Designing a minibinder against a DUF4411 domain-containing protein

The target is a DUF4411 domain-containing protein from the Bacteroidota/Chlorobiota group.

Target sequence: MKVIIDTNSLLSLVRYYLPFDKENLLFNFIKEKIEIGEIIIIDKVYEQCTYNAKGLVLNQLAFLTDKTFLKKSKTPYKTGTLFAPSPAKFLRMLENQFVVTVQRKKITDVEFEVSKNKHLEDADIKQIILCLNLMKSEPDVYLVTEETAESNDNKLFKKIPAMCNELNIQCIALPKLLKIYEKDISVLFKK

Starting binder sequence: MTPVEKIKKLIKENPHEAQGFLEYLLDILQTGKITEEEAEENIKKFIKNEKKRQKEKKKEKKKQ

Predicted starting complex, target first:
Amino acid sequence: MKVIIDTNSLLSLVRYYLPFDKENLLFNFIKEKIEIGEIIIIDKVYEQCTYNAKGLVLNQLAFLTDKTFLKKSKTPYKTGTLFAPSPAKFLRMLENQFVVTVQRKKITDVEFEVSKNKHLEDADIKQIILCLNLMKSEPDVYLVTEETAESNDNKLFKKIPAMCNELNIQCIALPKLLKIYEKDISVLFKK
Amino acid sequence: MTPVEKIKKLIKENPHEAQGFLEYLLDILQTGKITEEEAEENIKKFIKNEKKRQKEKKKEKKKQ
């Protein structure tokens, strides 16, 4: 099983779940899953954690700043050489299926190319590409995010849940992830 | 009010970003993973932390 976790899910974990953790049971469970490489934090998400909410994630999950831990766990996952399994097909999907048509019509082709090239380096796209690569060899791959497909904004590109739906990637939020881990975590909350 | 009724009220009163945790808390209570006393402790912690978080948001907006 592999879990790719986004910045907002890490923020939710430390803001809402860790404060009710008893005896560091949830904390140590998450630390172990990151250490063994089951929960993966990509470099783009790790970077966001350094500045979002004044570094709250790294302050609460202090092992993520320990150089020995990072080397041992191979965290963050470096995405600089990561390509989609079929790069040309993925690029066509990004230009067509993953674009919000109303927003596309508001900009020139030159503006679109600039935005697309910038978006290809975004955490969202890198997480999706990692999921696609892992799905070739792993039976269970989850992208964990608190985003919903139903939120309306003025973004040029669709959000993670919508792209995952098109790509048949399992996209879930923290409550579902914790239910998947229920045998381990539910017992840990009981004393 | 029962802990179940308190959590359901909190789900209605809180923004989307908090609802996921509250729904998780409700589920583990209703399936017997925690006791009502444990649920009351967690409800109190949630309310206290949300009050603290709202104070921090107000303080940050004043500095802008």

All structures and binding changes here are computed predictions, not lab measurements.

Step 1. For this binder, Phe21Gln/Asn42Phe is predicted to hinder binding severely. In the starting design, Phe21 on helix 2 nestles against the target's Tyr16, Tyr17 and Phe20, and Asn42 on helix 3 also meets that Phe20. The variant has no reliable bound position. A polar amide probably suits this aromatic cluster poorly, though either swap could be responsible. The starting design remains the running best.

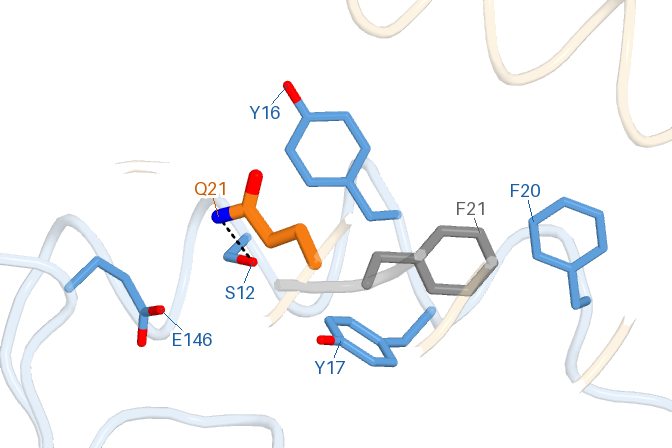
Phe21Gln near target Tyr16, Tyr17 and Phe20, with the old side chain gray, the new one orange and target residues blue. Throughout, dashed lines are the polar contacts of just the one model drawn; a bond that most other predictions lack is treated as absent in the text.

Step 2. Should Glu17Trp/Phe21Met be adopted, the target is expected to be held more weakly. Binder Glu17, on helix 2, only grazes target Ser12 and Tyr16, so Phe21 has more contact to lose. Methionine is hydrophobic but lacks a flat ring, which may matter here. The new contacts are uncertain, and the bulky tryptophan could share the blame. Neither swap is kept.

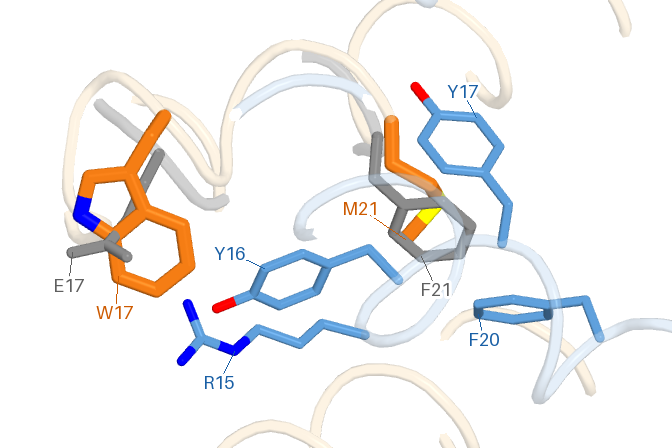
Glu17Trp/Phe21Met with target Arg15, Tyr16, Tyr17 and Phe20.

Step 3. Glu17Leu/Phe21Arg, when placed in the running best, unfavorably shifts predicted binding and is dropped. Arginine brings a charge to a position that faces the target's aromatic cluster, where shedding water would likely be costly. The variant cannot be placed with confidence, however, and the leucine's effect cannot be separated out.

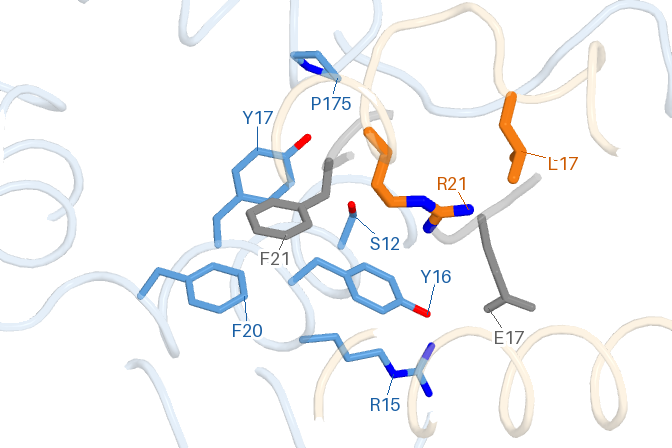
Glu17Leu/Phe21Arg with target residues including Ser12, Tyr16, Tyr17 and Phe20.

Step 4. Glu17Leu/Phe46Tyr greatly hinders this binder's modelled binding and is discarded. Phe46, on binder helix 3, rests against target Tyr16. Tyrosine keeps the ring but adds a hydroxyl that needs room and a hydrogen-bond partner. It may find neither, although no dependable complex emerges to show this, and Glu17Leu is again a possible culprit.

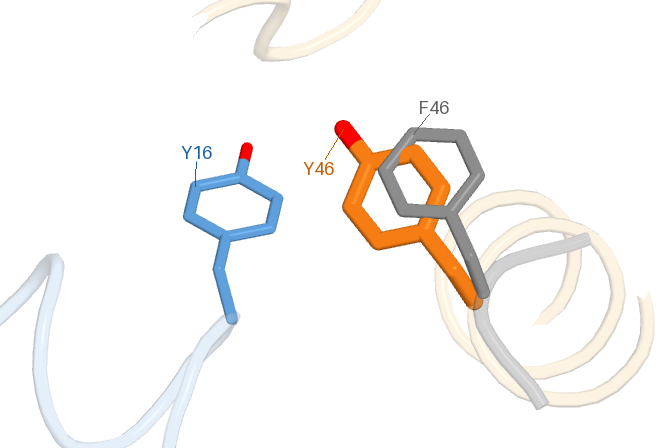
Phe46Tyr beside target Tyr16, with the variant laid onto the earlier design's pose.

Step 5. With Lys45Asn, the target is predicted to be held about equally tightly. Lys45, on binder helix 3, hydrogen-bonds to the backbone of target Pro19 and lies against target Phe20, whereas the shorter asparagine only brushes Pro19. Those lysine contacts apparently add little net benefit in this design. With nothing gained, Lys45 stays.

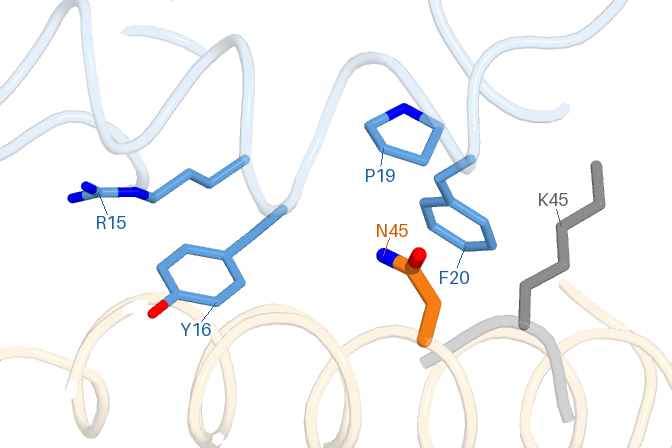
Lys45Asn with target Arg15, Tyr16, Pro19 and Phe20.

Step 6. Placing Asp27Val/Ile34Val in the running best shifts computed binding sharply for the worse. Asp27 on binder helix 2 forms a salt bridge with target Lys179, while Ile34 in the following loop skims target Phe189. Valine cannot pair with a lysine's charge, a plausible cause, but the variant's placement is unresolved and neither swap is tested alone. Both are set aside.

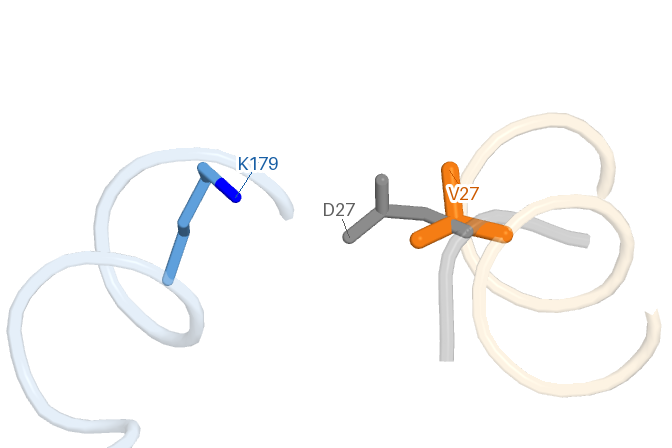
Asp27Val opposite target Lys179.

Step 7. For this binder, Glu41Asn is roughly binding-neutral in the prediction. Glu41 on helix 3 has no steady partner, and asparagine just reaches target Lys191. Elsewhere, binder Glu17, Phe21 and Asp27 gain packing against target Tyr16, Phe189 and Lys179, respectively. These extra contacts bring no clear advantage, so the running best is unchanged.

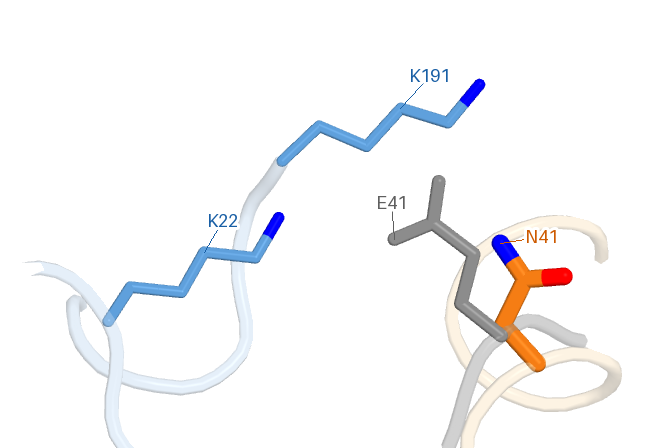
Glu41Asn with target Lys22 and Lys191.

Step 8. Should Phe46Val be adopted, the modelled hold on the target will be weaker. The binder gives up the ring that leans on target Tyr16, and no convincing bound arrangement remains. This single swap shows that position 46 matters in the prediction. Valine is probably too short, and its beta-branching is also less comfortable in a helix. Phe46 is retained.

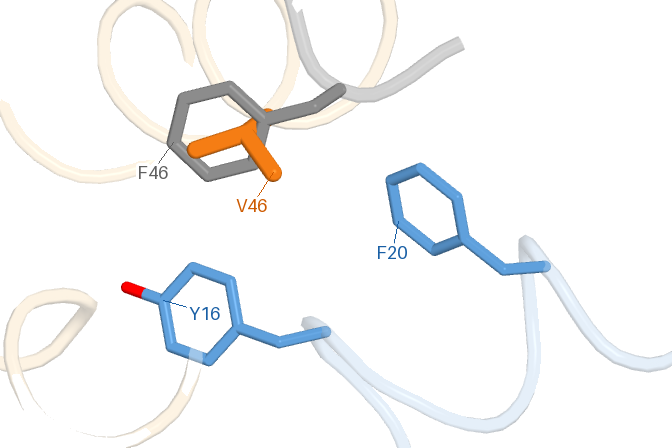
Phe46Val with target Tyr16 and Phe20.

Step 9. Glu17Gln/Arg53Ser, introduced into the running best, moves predicted binding unfavorably and is not kept. Arg53 on binder helix 3 lies against target Arg15 despite their like charges. Serine removes the repulsion but also most of the packing surface, which may be a poor trade. Without a trustworthy complex, a cost from Glu17Gln is just as hard to exclude.

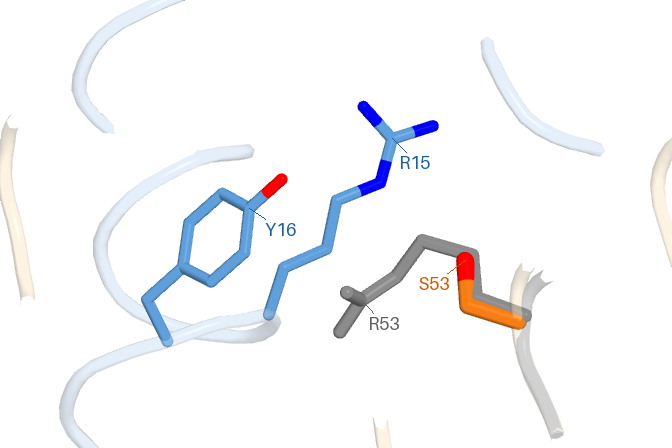
Arg53Ser near target Arg15 and Tyr16, with the variant overlaid on the earlier design's pose.

Step 10. For this binder, Gly20Phe/Phe21Gln is computed to hinder binding badly. Binder Gly20, on helix 2, lightly touches target Tyr17 and Pro175, so a large ring there may crowd the interface, while glutamine again removes the aromatic side chain next door. Both explanations are inferences, since the variant finds no clear seat on the target. The pair is dropped.

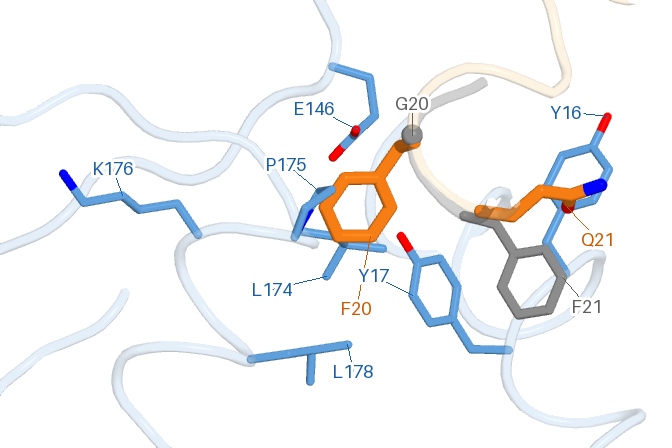
Gly20Phe/Phe21Gln laid onto the earlier design's pose, near target residues including Tyr16, Tyr17, Pro175 and Leu178.

Step 11. If His16Phe/Glu38Pro is adopted, the target is expected to be held far more weakly. Binder His16 on helix 2 contacts target Thr148, and binder Glu38 on helix 3 forms a salt bridge with target Lys22. Proline removes that charge and may distort the helix, while phenylalanine gives up histidine's hydrogen-bonding ability. The complex is too uncertain to tell which matters, and neither swap goes forward.

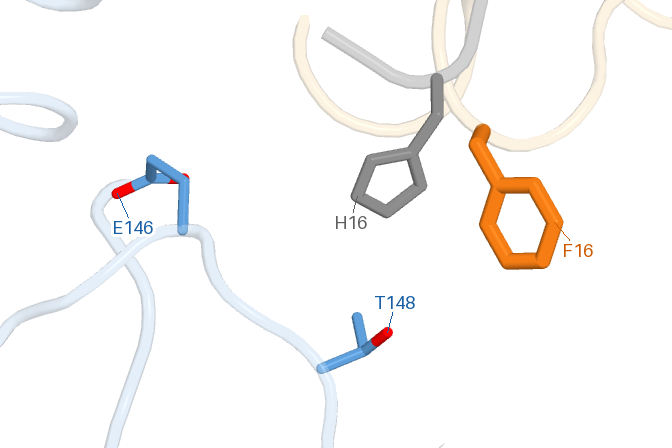
His16Phe near target Glu146 and Thr148, superimposed on the earlier design's pose.

Step 12. Arg53Tyr, when placed in the running best, gives a large favorable shift in predicted binding. Tyrosine still lies against target Arg15, now without the like charge, and an aromatic face is a good partner for arginine's guanidinium group. Elsewhere, binder Phe21 gains contact with target Phe189, and binder Asn42 hydrogen-bonds to that residue's backbone. The contrast with serine in step 9 suggests that keeping the packing matters alongside losing the charge, though that step included another swap. This becomes the running best.

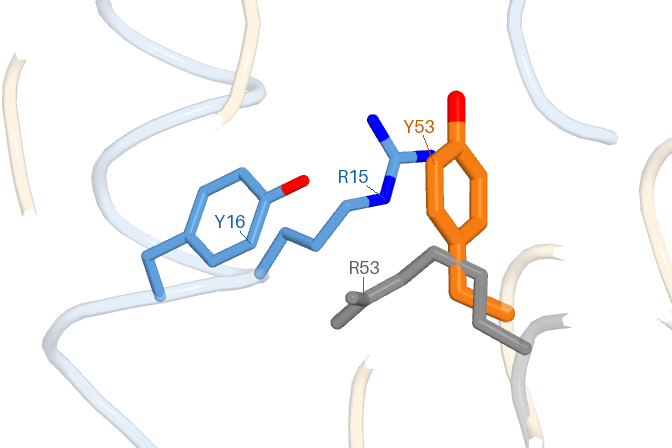
Arg53Tyr with target Arg15 and Tyr16.

Step 13. For the updated binder, Glu50Asn strongly hinders modelled binding. Glu50 on helix 3 both touches and hydrogen-bonds to target Tyr16, which the shorter asparagine hardly reaches. The binder also loses Glu38's packing on target Lys190, Asn42's bond to target Phe189 and Glu60's salt bridge with target Lys54. Glu50 may therefore help position the whole helix, and it stays.

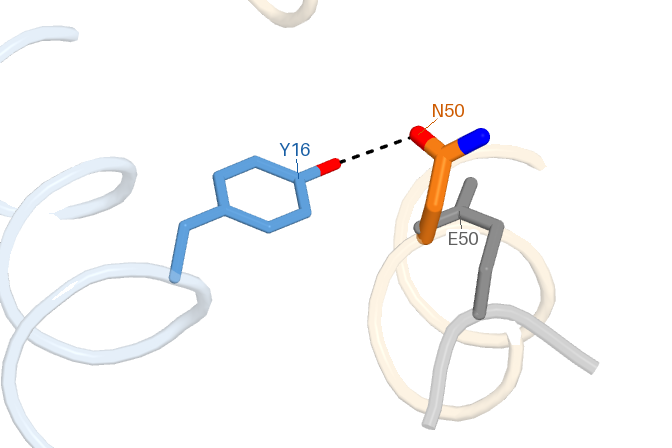
Glu50Asn beside target Tyr16.

Step 14. Should Ile28Val/Phe46Val be adopted, the predicted grip on the target will be much weaker. In the running best, Ile28 on helix 2 meets target Phe189 and Phe46 meets target Tyr16. Neither valine keeps a steady contact, presumably for lack of reach. Binder Glu38 and Asn42 also lose hydrogen bonds to the target's backbone, and Glu60 loses its salt bridge. Both swaps are rejected.

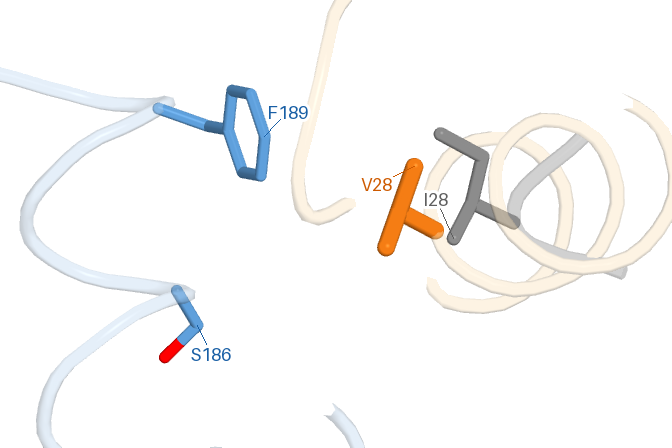
Ile28Val with target Ser186 and Phe189.

Step 15. Glu37Asn/Phe46Leu, put into the running best, shifts computed binding very unfavorably and is discarded. At position 37 on binder helix 3, asparagine loses the glutamate's packing and salt bridge with target Lys191. Leucine still touches target Tyr16, yet binder Phe21, Lys33 and Glu38 lose packing against target Phe189, Ser186 and Lys190, respectively. The target's C-terminal stretch seems to be held more loosely, which either swap could cause.

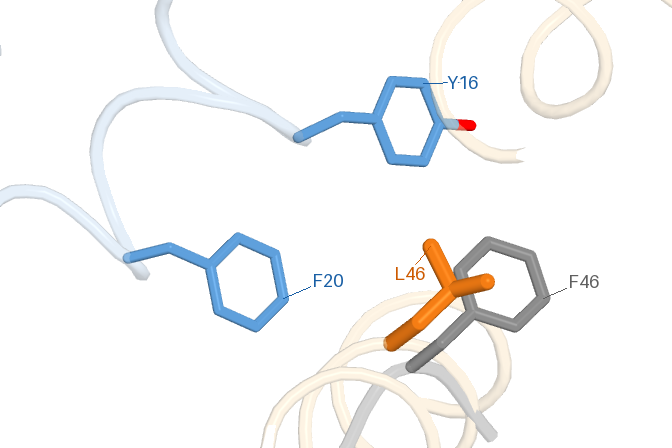
Phe46Leu with target Tyr16 and Phe20.

Step 16. For this binder, Leu25Met/Ile34Met is predicted to help binding. Both positions, on helix 2 and in the following loop, keep their contact with target Phe189, and Met25 also reaches target Phe20. Binder Glu41 gains packing and a salt bridge with target Lys191, while binder Glu60 loses its bridge to target Lys54. Flexible, unbranched methionines may fit around these rings better, though neither can be credited alone. Both join the running best.

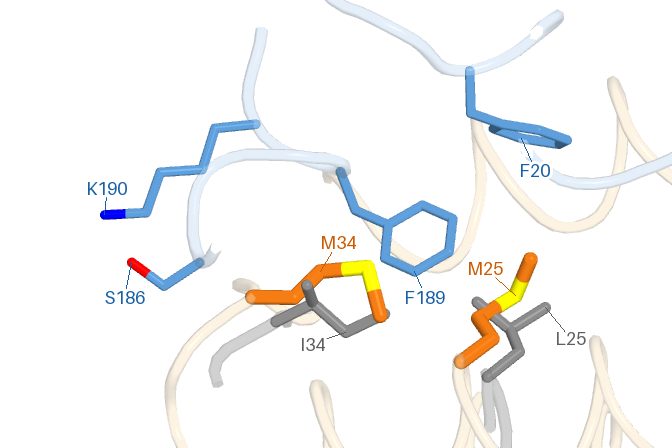
Leu25Met/Ile34Met with target Phe20, Ser186, Phe189 and Lys190.

Step 17. With Lys33Leu, the target is expected to be held more weakly. Lys33, in the binder's loop, forms a salt bridge with target Glu182, whereas leucine merely grazes target Ser186 and Lys190. Binder Glu50 also loses its packing against target Tyr16. The swap appears to surrender a charge pair without finding a hydrophobic partner, so Lys33 stays.

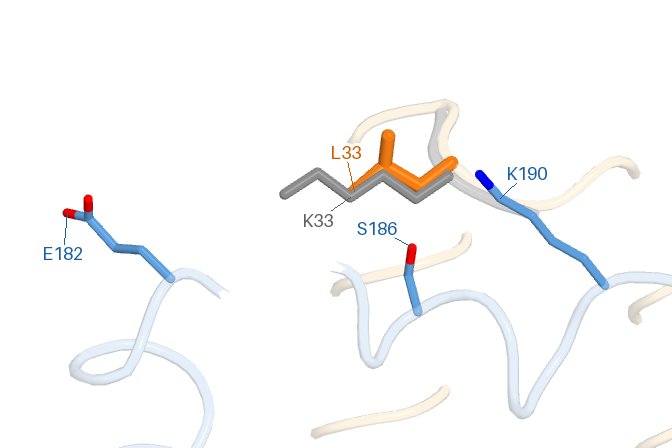
Lys33Leu with target Glu182, Ser186 and Lys190.

The best design overall comes from step 16. It carries Leu25Met/Ile34Met/Arg53Tyr and is predicted to bind far better than the start, with a confidently modelled interface.

Final binder sequence: MTPVEKIKKLIKENPHEAQGFLEYMLDILQTGKMTEEEAEENIKKFIKNEKKYQKEKKKEKKKQ

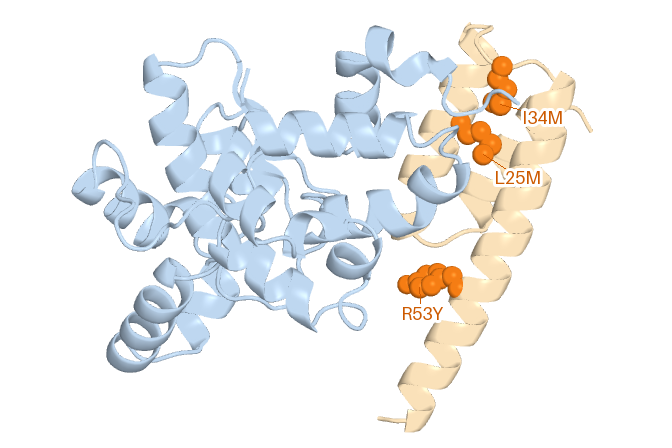
The final complex, with the target pale blue, the binder pale orange and side chains that differ from the start as orange spheres.

The predictions favor a binder that covers the target's Tyr16, Tyr17, Phe20 and Phe189 with aromatic and other large hydrophobic side chains. Binder Phe21 sits among these rings, Phe46 covers target Tyr16, and Met25, Ile28 and Met34 gather around target Phe189. Binder Tyr24 extends the patch to target Pro175 and Leu178, though it is never varied. Opposite target Arg15, a neutral aromatic at binder position 53 gives the clearest single gain.

Around that core, the predictions favor matched polar partners: binder Glu50 for target Tyr16, binder Lys33 for target Glu182 and, on evidence from paired swaps only, binder Asp27 and Glu37 for the target's lysines. Binder positions 41 and 45 tolerate asparagine, at least in the starting design. The predictions argue against shrinking Phe46 or Glu50, facing target Arg15 with another arginine, and making position 33 hydrophobic. Every variant that replaces Phe21 or Phe46 is also predicted to bind worse, so both rings are best left in place.